Nanobody variants against an HPF/RaiA family ribosome-associated protein

The target is an HPF/RaiA family ribosome-associated protein from Bacteroidota. Its sequence, which may cover a single domain, is: MEILINSDNEVKMDQAGKDYFRAELQDSLKRFEDYVTRFEVYFSDETSNKDTPGDQKCVIEARIKGRNPEIVTSHASAQKAAFDASIDKIRTVLDRVIDQQRGH

The site spans a helical face and a neighbouring strand and loop. The starting nanobody against it is: QVQLVESGGGLVQPGGSLRLSCAASGFTSDSLIILAMGWFRQAPGQGLEAVAAIYIFSGRTYYADSVKGRFTISRDNSKNTLYLQMNSLRAEDTAVYYCAAEVYIVSGPWYSEYYWGQGTLVTVSS

The two are predicted to dock like this:
């Protein structure tokens, strides 16, 4: 199961930060390793105004064996919160999609 | 078709309690997945404010700072019903409360849609 962590120019994330989120993703989504070939995570800073808390965006794409990928998006004031929300969302999707495949 | 129906609003004194309910129906399609549910409110002359949310997989909750410690969001999976327990109510909690669901369309255009209820009025007044 391959895990790619990406960020845009507005998000300051070094290799230690990427390693942290890679490990978190693997622990959270390990049960899907036989069904998913790759997870891609995209962090971006969507903050557009100066007076509000930051708007952190996290997109998770799951590339599933033999079918189209599934993609979820979350926004939060902190990167970890946006990531945790997207983990929750992609897990809900994968549980449903994989159950549908196994029910055939 | 997906429908959300709120109930439980009404008039209550400051310091009182109310429990809002949101019945969800029409989520029987294999292609529709509820990712999260939540409560929003709109006071007269104000914008829409997110009050509380719950993520379906983890049960992780979010609360606006203005309601933390006073409001509790919960969900009954067996009845597909979302609740908001509102304690220690204040006049500033007066608003129309809306139930919302974030719904994902499997292998579709890869975006979520939000479904909204009609709203239920909560008035906190002597």

Numbering is sequential along each chain and follows no antibody scheme. The target's main helix presents charged D84, D88, K89, R91, D95 and R96 among uncharged A85, T92, V93, V97 and Q100, with R31 on another helix. Its strand supplies E70 to T73, and its loop R67 and P69. In the starting nanobody, CDR1 lies along the helix from K89 to Q100, CDR2 gathers around D88, and CDR3 reaches from the helix to the strand and loop.

All structures and binding effects here are computed, and would need to be confirmed by experiment. Each design is compared with its parent, the best variant up to that point.

With W110D, in CDR3, predicted binding is essentially unchanged. The tryptophan rests against target P69 and I71 and hydrogen-bonds to the P69 backbone, whereas aspartate keeps only the I71 contact. The large ring and its hydrogen bond thus appear dispensable. The starting design remains the parent.

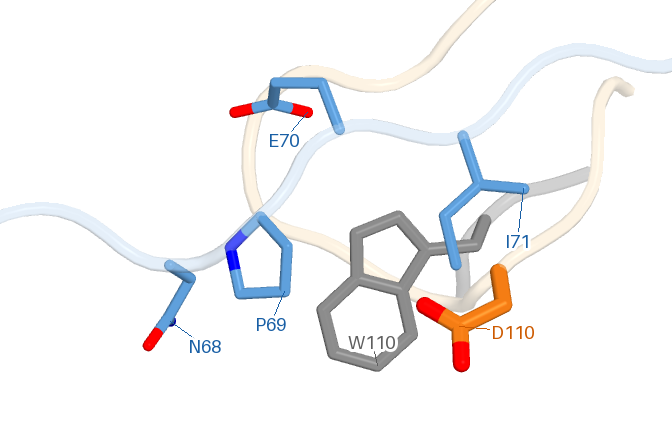
W110D beside target N68, P69, E70 and I71, with the old side chain in gray, the new one in orange and target residues in blue. In every panel, a dashed line is a polar contact in that particular model; some don't hold up in repeat predictions, and the text doesn't count them.

R60K/Y104L is predicted to bind far more weakly. In the parent, R60 of CDR2 forms salt bridges with target D84 and D88. Y104 of CDR3 lies against target E70, V72 and V93 and hydrogen-bonds to E70 and the I71 backbone. Lysine keeps the charge but lacks arginine's broad guanidinium group, and leucine has no hydroxyl. The variant cannot be placed reliably on the target, and this design does not separate the two effects.

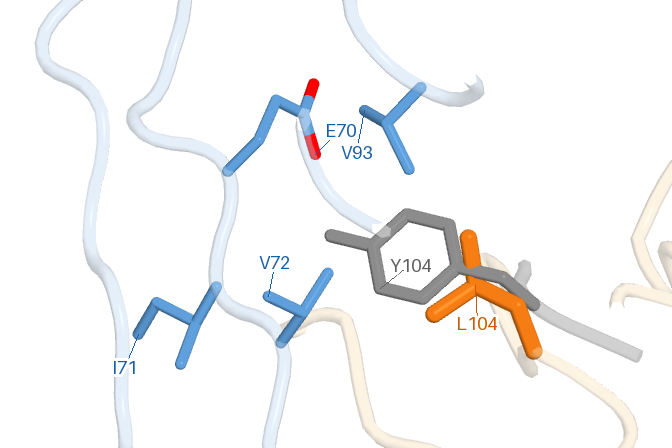
Y104L with target E70, I71, V72 and V93.

S107L/W110R comes out about level with the parent in the prediction. S107 of CDR3 hydrogen-bonds to target R67 and E70, while leucine finds no consistent partner. The new R110 trades target P69 and I71 for contact with N68 and a salt bridge to E70, and binder E102 gains packing against target K89. These gains may offset the lost hydrogen bonds. Neither swap is kept.

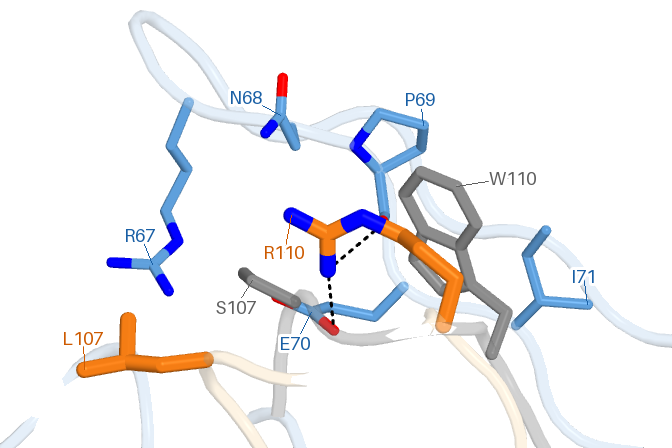
S107L/W110R with target R67, N68, P69, E70 and I71.

Y55N/W110M is predicted to bind more tightly and becomes the parent. In CDR2, Y55 covers target A85, D88 and K89, whereas the smaller asparagine touches only D88. Methionine preserves the packing on target P69 and I71, a nonpolar surface suited to its flexible chain, but gives up the backbone hydrogen bond. Binder E102 gains packing on target K89, while Y104 loses target V72 and V106 loses target V97. These changes, mostly losses, do not readily explain the improvement.

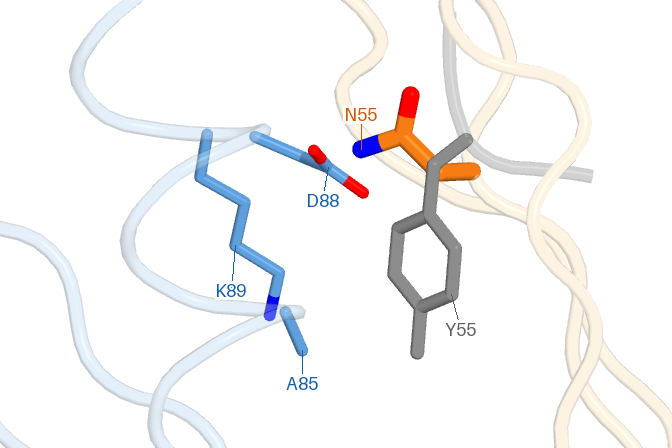
Y55N with target A85, D88 and K89.

L32K/E102D is expected to be a much weaker binder. L32 of CDR1 only grazes target R96, but E102 of CDR3 packs against target K89 and forms a salt bridge with it. The variant has no dependable modelled position. The shorter aspartate may reach K89 poorly, or the new lysine may be repelled by R96.

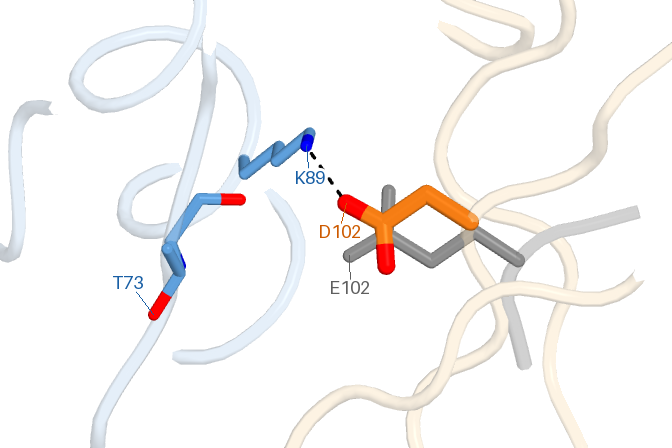
E102D with target T73 and K89.

With L35Y/F57L, predicted binding is greatly reduced. In the parent, L35 of CDR1 sits against target K89 and T92, and F57 of CDR2 also leans on T92. Tyrosine could crowd the helix, while leucine at 57 offers less surface than the ring. Both explanations are tentative, as the variant's placement is uncertain.

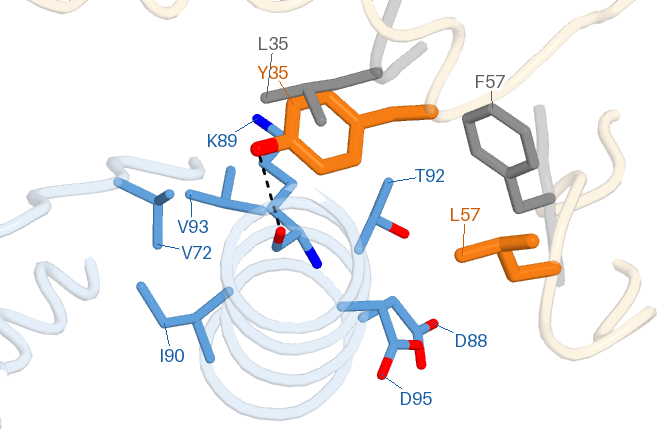
L35Y/F57L with target V72, D88, K89, I90, T92, V93 and D95.

Y104L alone is far less likely to bind, by the model. The tyrosine spans strand and helix, touching target E70 and V93 and hydrogen-bonding to E70 and the I71 backbone. With leucine, no reliable complex emerges. This single swap suggests that the position depends on the ring's reach, its polar tip or both, and it could by itself account for the R60K/Y104L result.

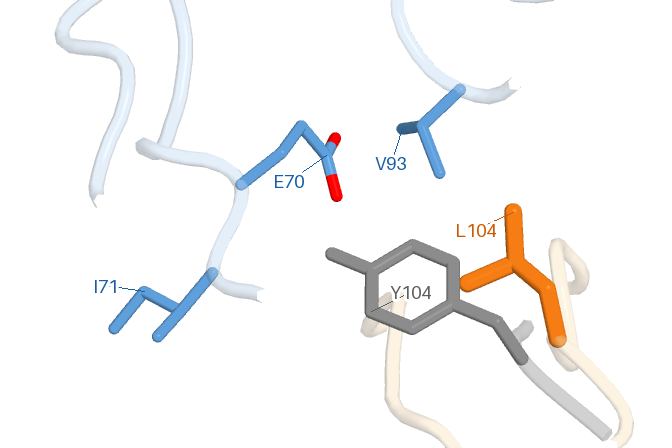
Y104L laid onto the parent's pose, with target E70, I71 and V93.

N55R/R60S comes out far behind in the prediction. The parent's N55 touches target D88, and its R60 lies against D84 and forms a salt bridge with D88. Moving the arginine within CDR2 preserves net charge yet leaves the binding orientation unresolved. Serine is probably too short to reach the acidic pair, and arginine at 55 may sit too near target K89.

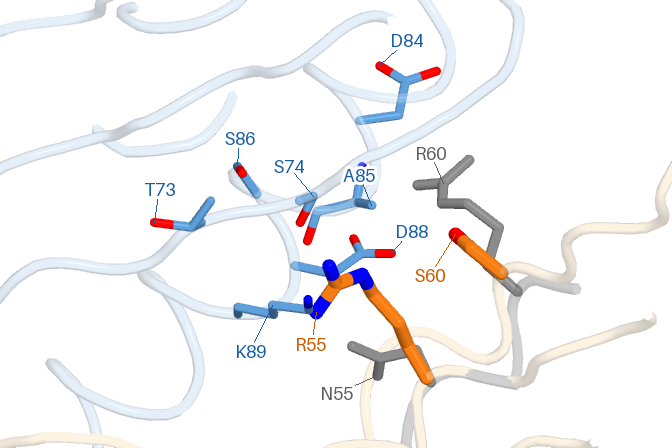
N55R/R60S laid onto the parent's pose, with target T73, S74, D84, A85, S86, D88 and K89.

R60K/V106Y is predicted to bind much more weakly. Binder R60 engages target D84 and D88, and V106 of CDR3 rests on target R96; the variant's contacts cannot be assigned with confidence. Lysine may replace arginine poorly, or tyrosine may be too bulky beside the helix. The pairing leaves open which matters.

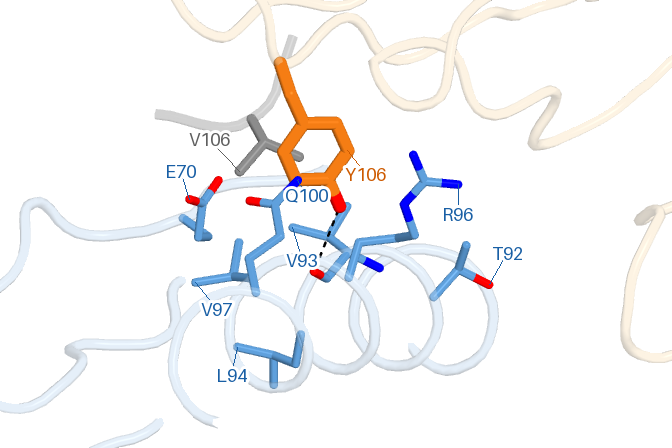
V106Y with target E70, T92, V93, L94, R96, V97 and Q100.

For I33Y/S107R, predicted binding falls sharply. I33 of CDR1 nestles against target V93 and R96, while binder S107 hydrogen-bonds to target R67 and E70. Both swaps add bulk, and the model settles on no clear arrangement. Since leucine at 107 is tolerated alongside W110R, losing serine seems an insufficient cause. Crowding at 33 or a positive charge near target R67 is more plausible.

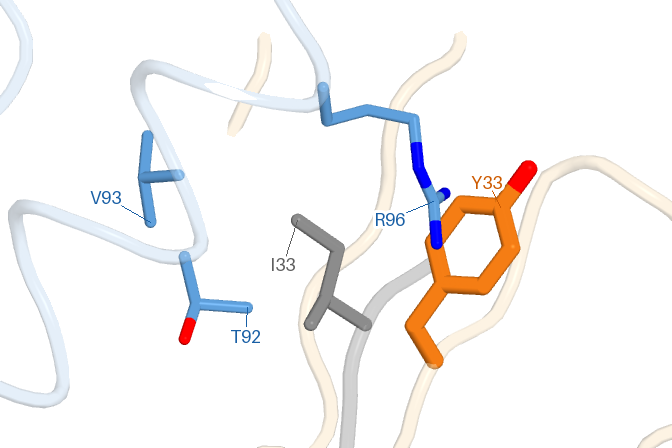
I33Y laid onto the parent's pose, with target T92, V93 and R96.

I33G/N55G is expected to be a far weaker binder. Glycine removes the side chain that meets target V93 and R96 and the one that meets D88, and no trustworthy pose remains. Lost packing and added flexibility in CDR1 and CDR2 could both contribute.

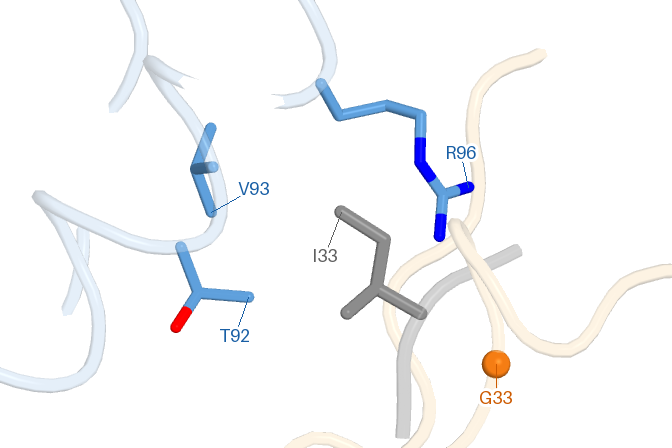
I33G laid onto the parent's pose, with target T92, V93 and R96.

S31D/N55K is much less likely to bind, by the model. Binder S31, in CDR1, only brushes target R96 and Q100, and N55 contacts target D88. Aspartate would seem compatible with R96, whereas lysine at 55 brings a long, positive side chain toward target K89 as well as D88. Without a dependable structure, neither swap can be singled out.

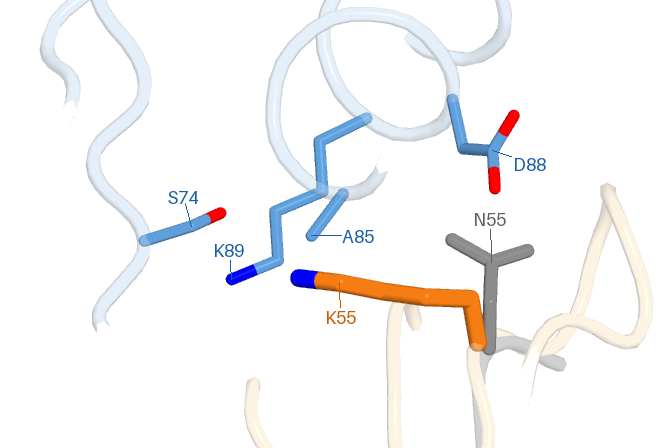
N55K laid onto the parent's pose, with target S74, A85, D88 and K89.

F57Y leaves predicted binding about the same. Either ring lies against target T92, and the added hydroxyl finds no hydrogen-bond partner on the target. Elsewhere, binder S107 loses its backbone hydrogen bond to target E70. The parent is still Y55N/W110M.

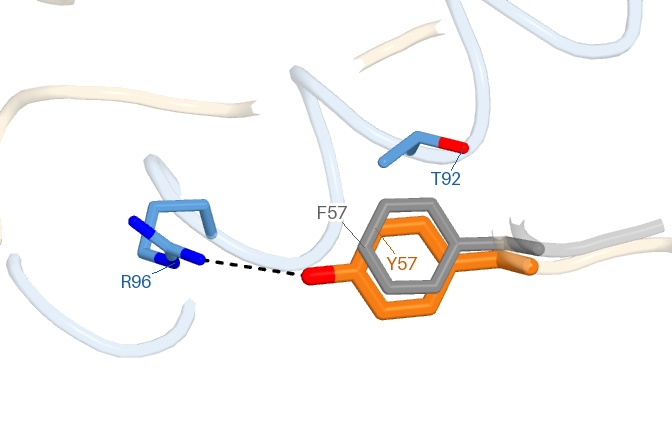
F57Y with target T92 and R96.

With N55K/V106L, predicted binding is strongly reduced. The parent's N55 and V106 touch target D88 and R96 respectively, and the variant cannot be positioned with confidence. Every design with lysine or arginine at 55 falls far behind, consistent with repulsion from target K89. Each carries a second swap, however, and here the larger leucine may also fit poorly.

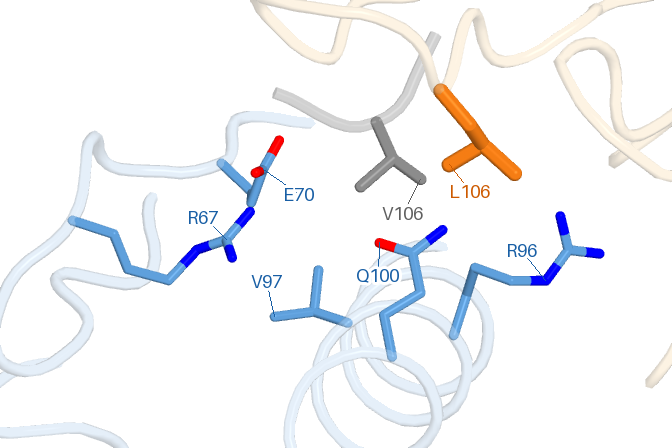
V106L laid onto the parent's pose, with target R67, E70, R96, V97 and Q100.

I33V/F57Y comes out ahead in the prediction, and both swaps are carried forward. Valine keeps the contact with target R96 but touches T92 in place of V93. The ring at 57 moves from target T92 to D88 and R91 and hydrogen-bonds to target R31, while binder R60 loses its packing on D84. Because F57Y alone is neutral, the gain appears to require I33V, alone or in concert with the tyrosine. The smaller valine may let the loops settle so that the hydroxyl reaches a partner.

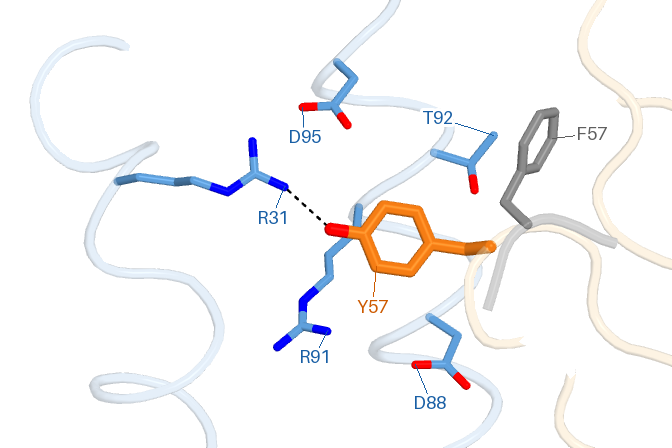
F57Y with target R31, D88, R91, T92 and D95.

I105Y/M110F is predicted to bind far more weakly. In CDR3, I105 makes only glancing contact with target E70, and M110 lies on target P69 and I71. No reliable pose is available for the variant. Position 110 accommodates tryptophan in the starting design, so ring size there is an unconvincing explanation. Tyrosine at 105 might disturb the loop's shape, but the contacts do not settle this.

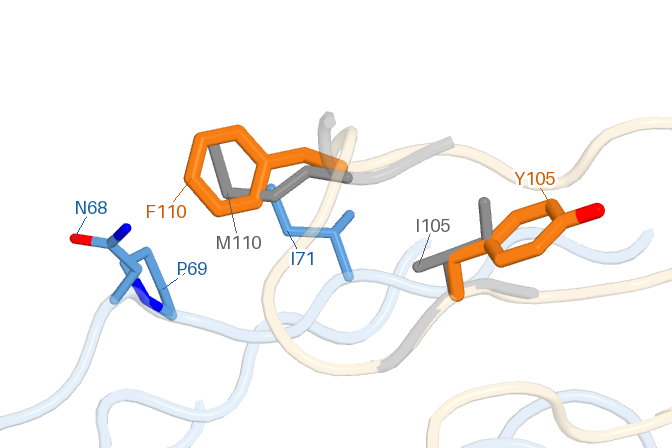
I105Y/M110F with target N68, P69 and I71.

With N55Y, predicted binding is improved, and the design becomes the parent. Asparagine touches only target D88, while the restored tyrosine spreads across A85, D88 and K89. Its CDR2 neighbours gain hydrogen bonds: the backbones of Y57 and S58 to target D88, and R60 to the backbone of target D84. The ring probably helps seat the loop on the helix. This also suggests that W110M drives the Y55N/W110M gain, although the backgrounds differ.

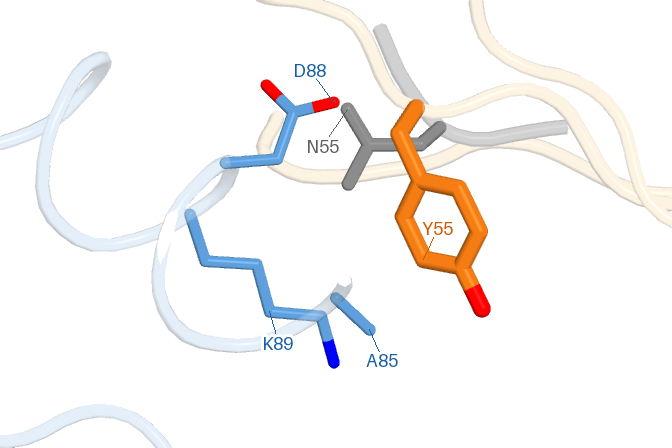
N55Y with target A85, D88 and K89.

Y57K is expected to be a weaker binder and is not kept. Lysine retains contact with target R91 and adds a salt bridge to D95, but loses the packing on D88 and the hydrogen bonds to target R31 and D88. Binder V33 also loses target T92, and R60 its bond to the D84 backbone. The new charge pair apparently fails to make up for a well-seated ring.

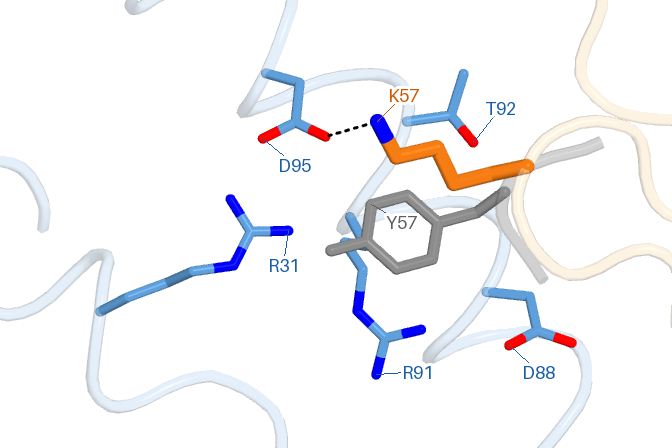
Y57K with target R31, D88, R91, T92 and D95.

The best design of the series carries I33V/F57Y/W110M relative to the start. It is predicted to bind far more tightly than the starting nanobody, with a confidently modelled interface. Its sequence is: QVQLVESGGGLVQPGGSLRLSCAASGFTSDSLVILAMGWFRQAPGQGLEAVAAIYIYSGRTYYADSVKGRFTISRDNSKNTLYLQMNSLRAEDTAVYYCAAEVYIVSGPMYSEYYWGQGTLVTVSS

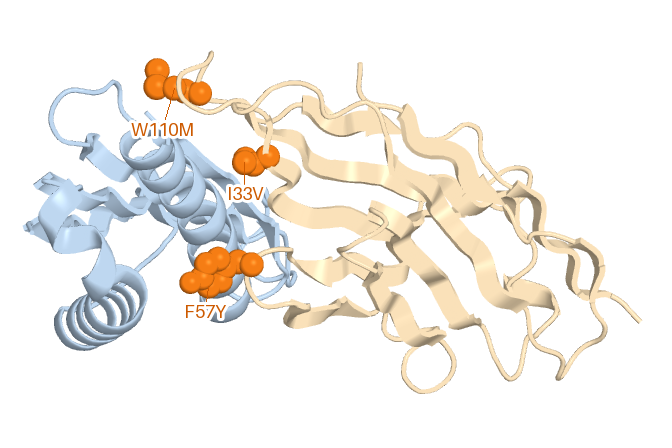
The final complex, with the target in pale blue, the binder in pale orange and the side chains changed by I33V/F57Y/W110M as orange spheres.

The predictions favor a binder that lays tyrosines across this charged surface: Y104 between target E70, I71 and V93, Y55 over A85, D88 and K89, and Y57 against D88 and R91 within reach of target R31. Single swaps support each of these positions. Along the helix, they favor compact aliphatic side chains at binder V33, L35 and V106, with E102 facing target K89 and R60 beside target D84, although that evidence comes from paired swaps. Binder positions 107 and 110 are more tolerant, with serine by target R67 and E70 and methionine on P69 and I71 in the best design. The predictions disfavor leucine at 104 and lysine at 57 and, less certainly, positive charge at 55, glycine at 33 or 55, replacement of R60, a shorter acid at 102, and tyrosine at 33, 35, 105 or 106.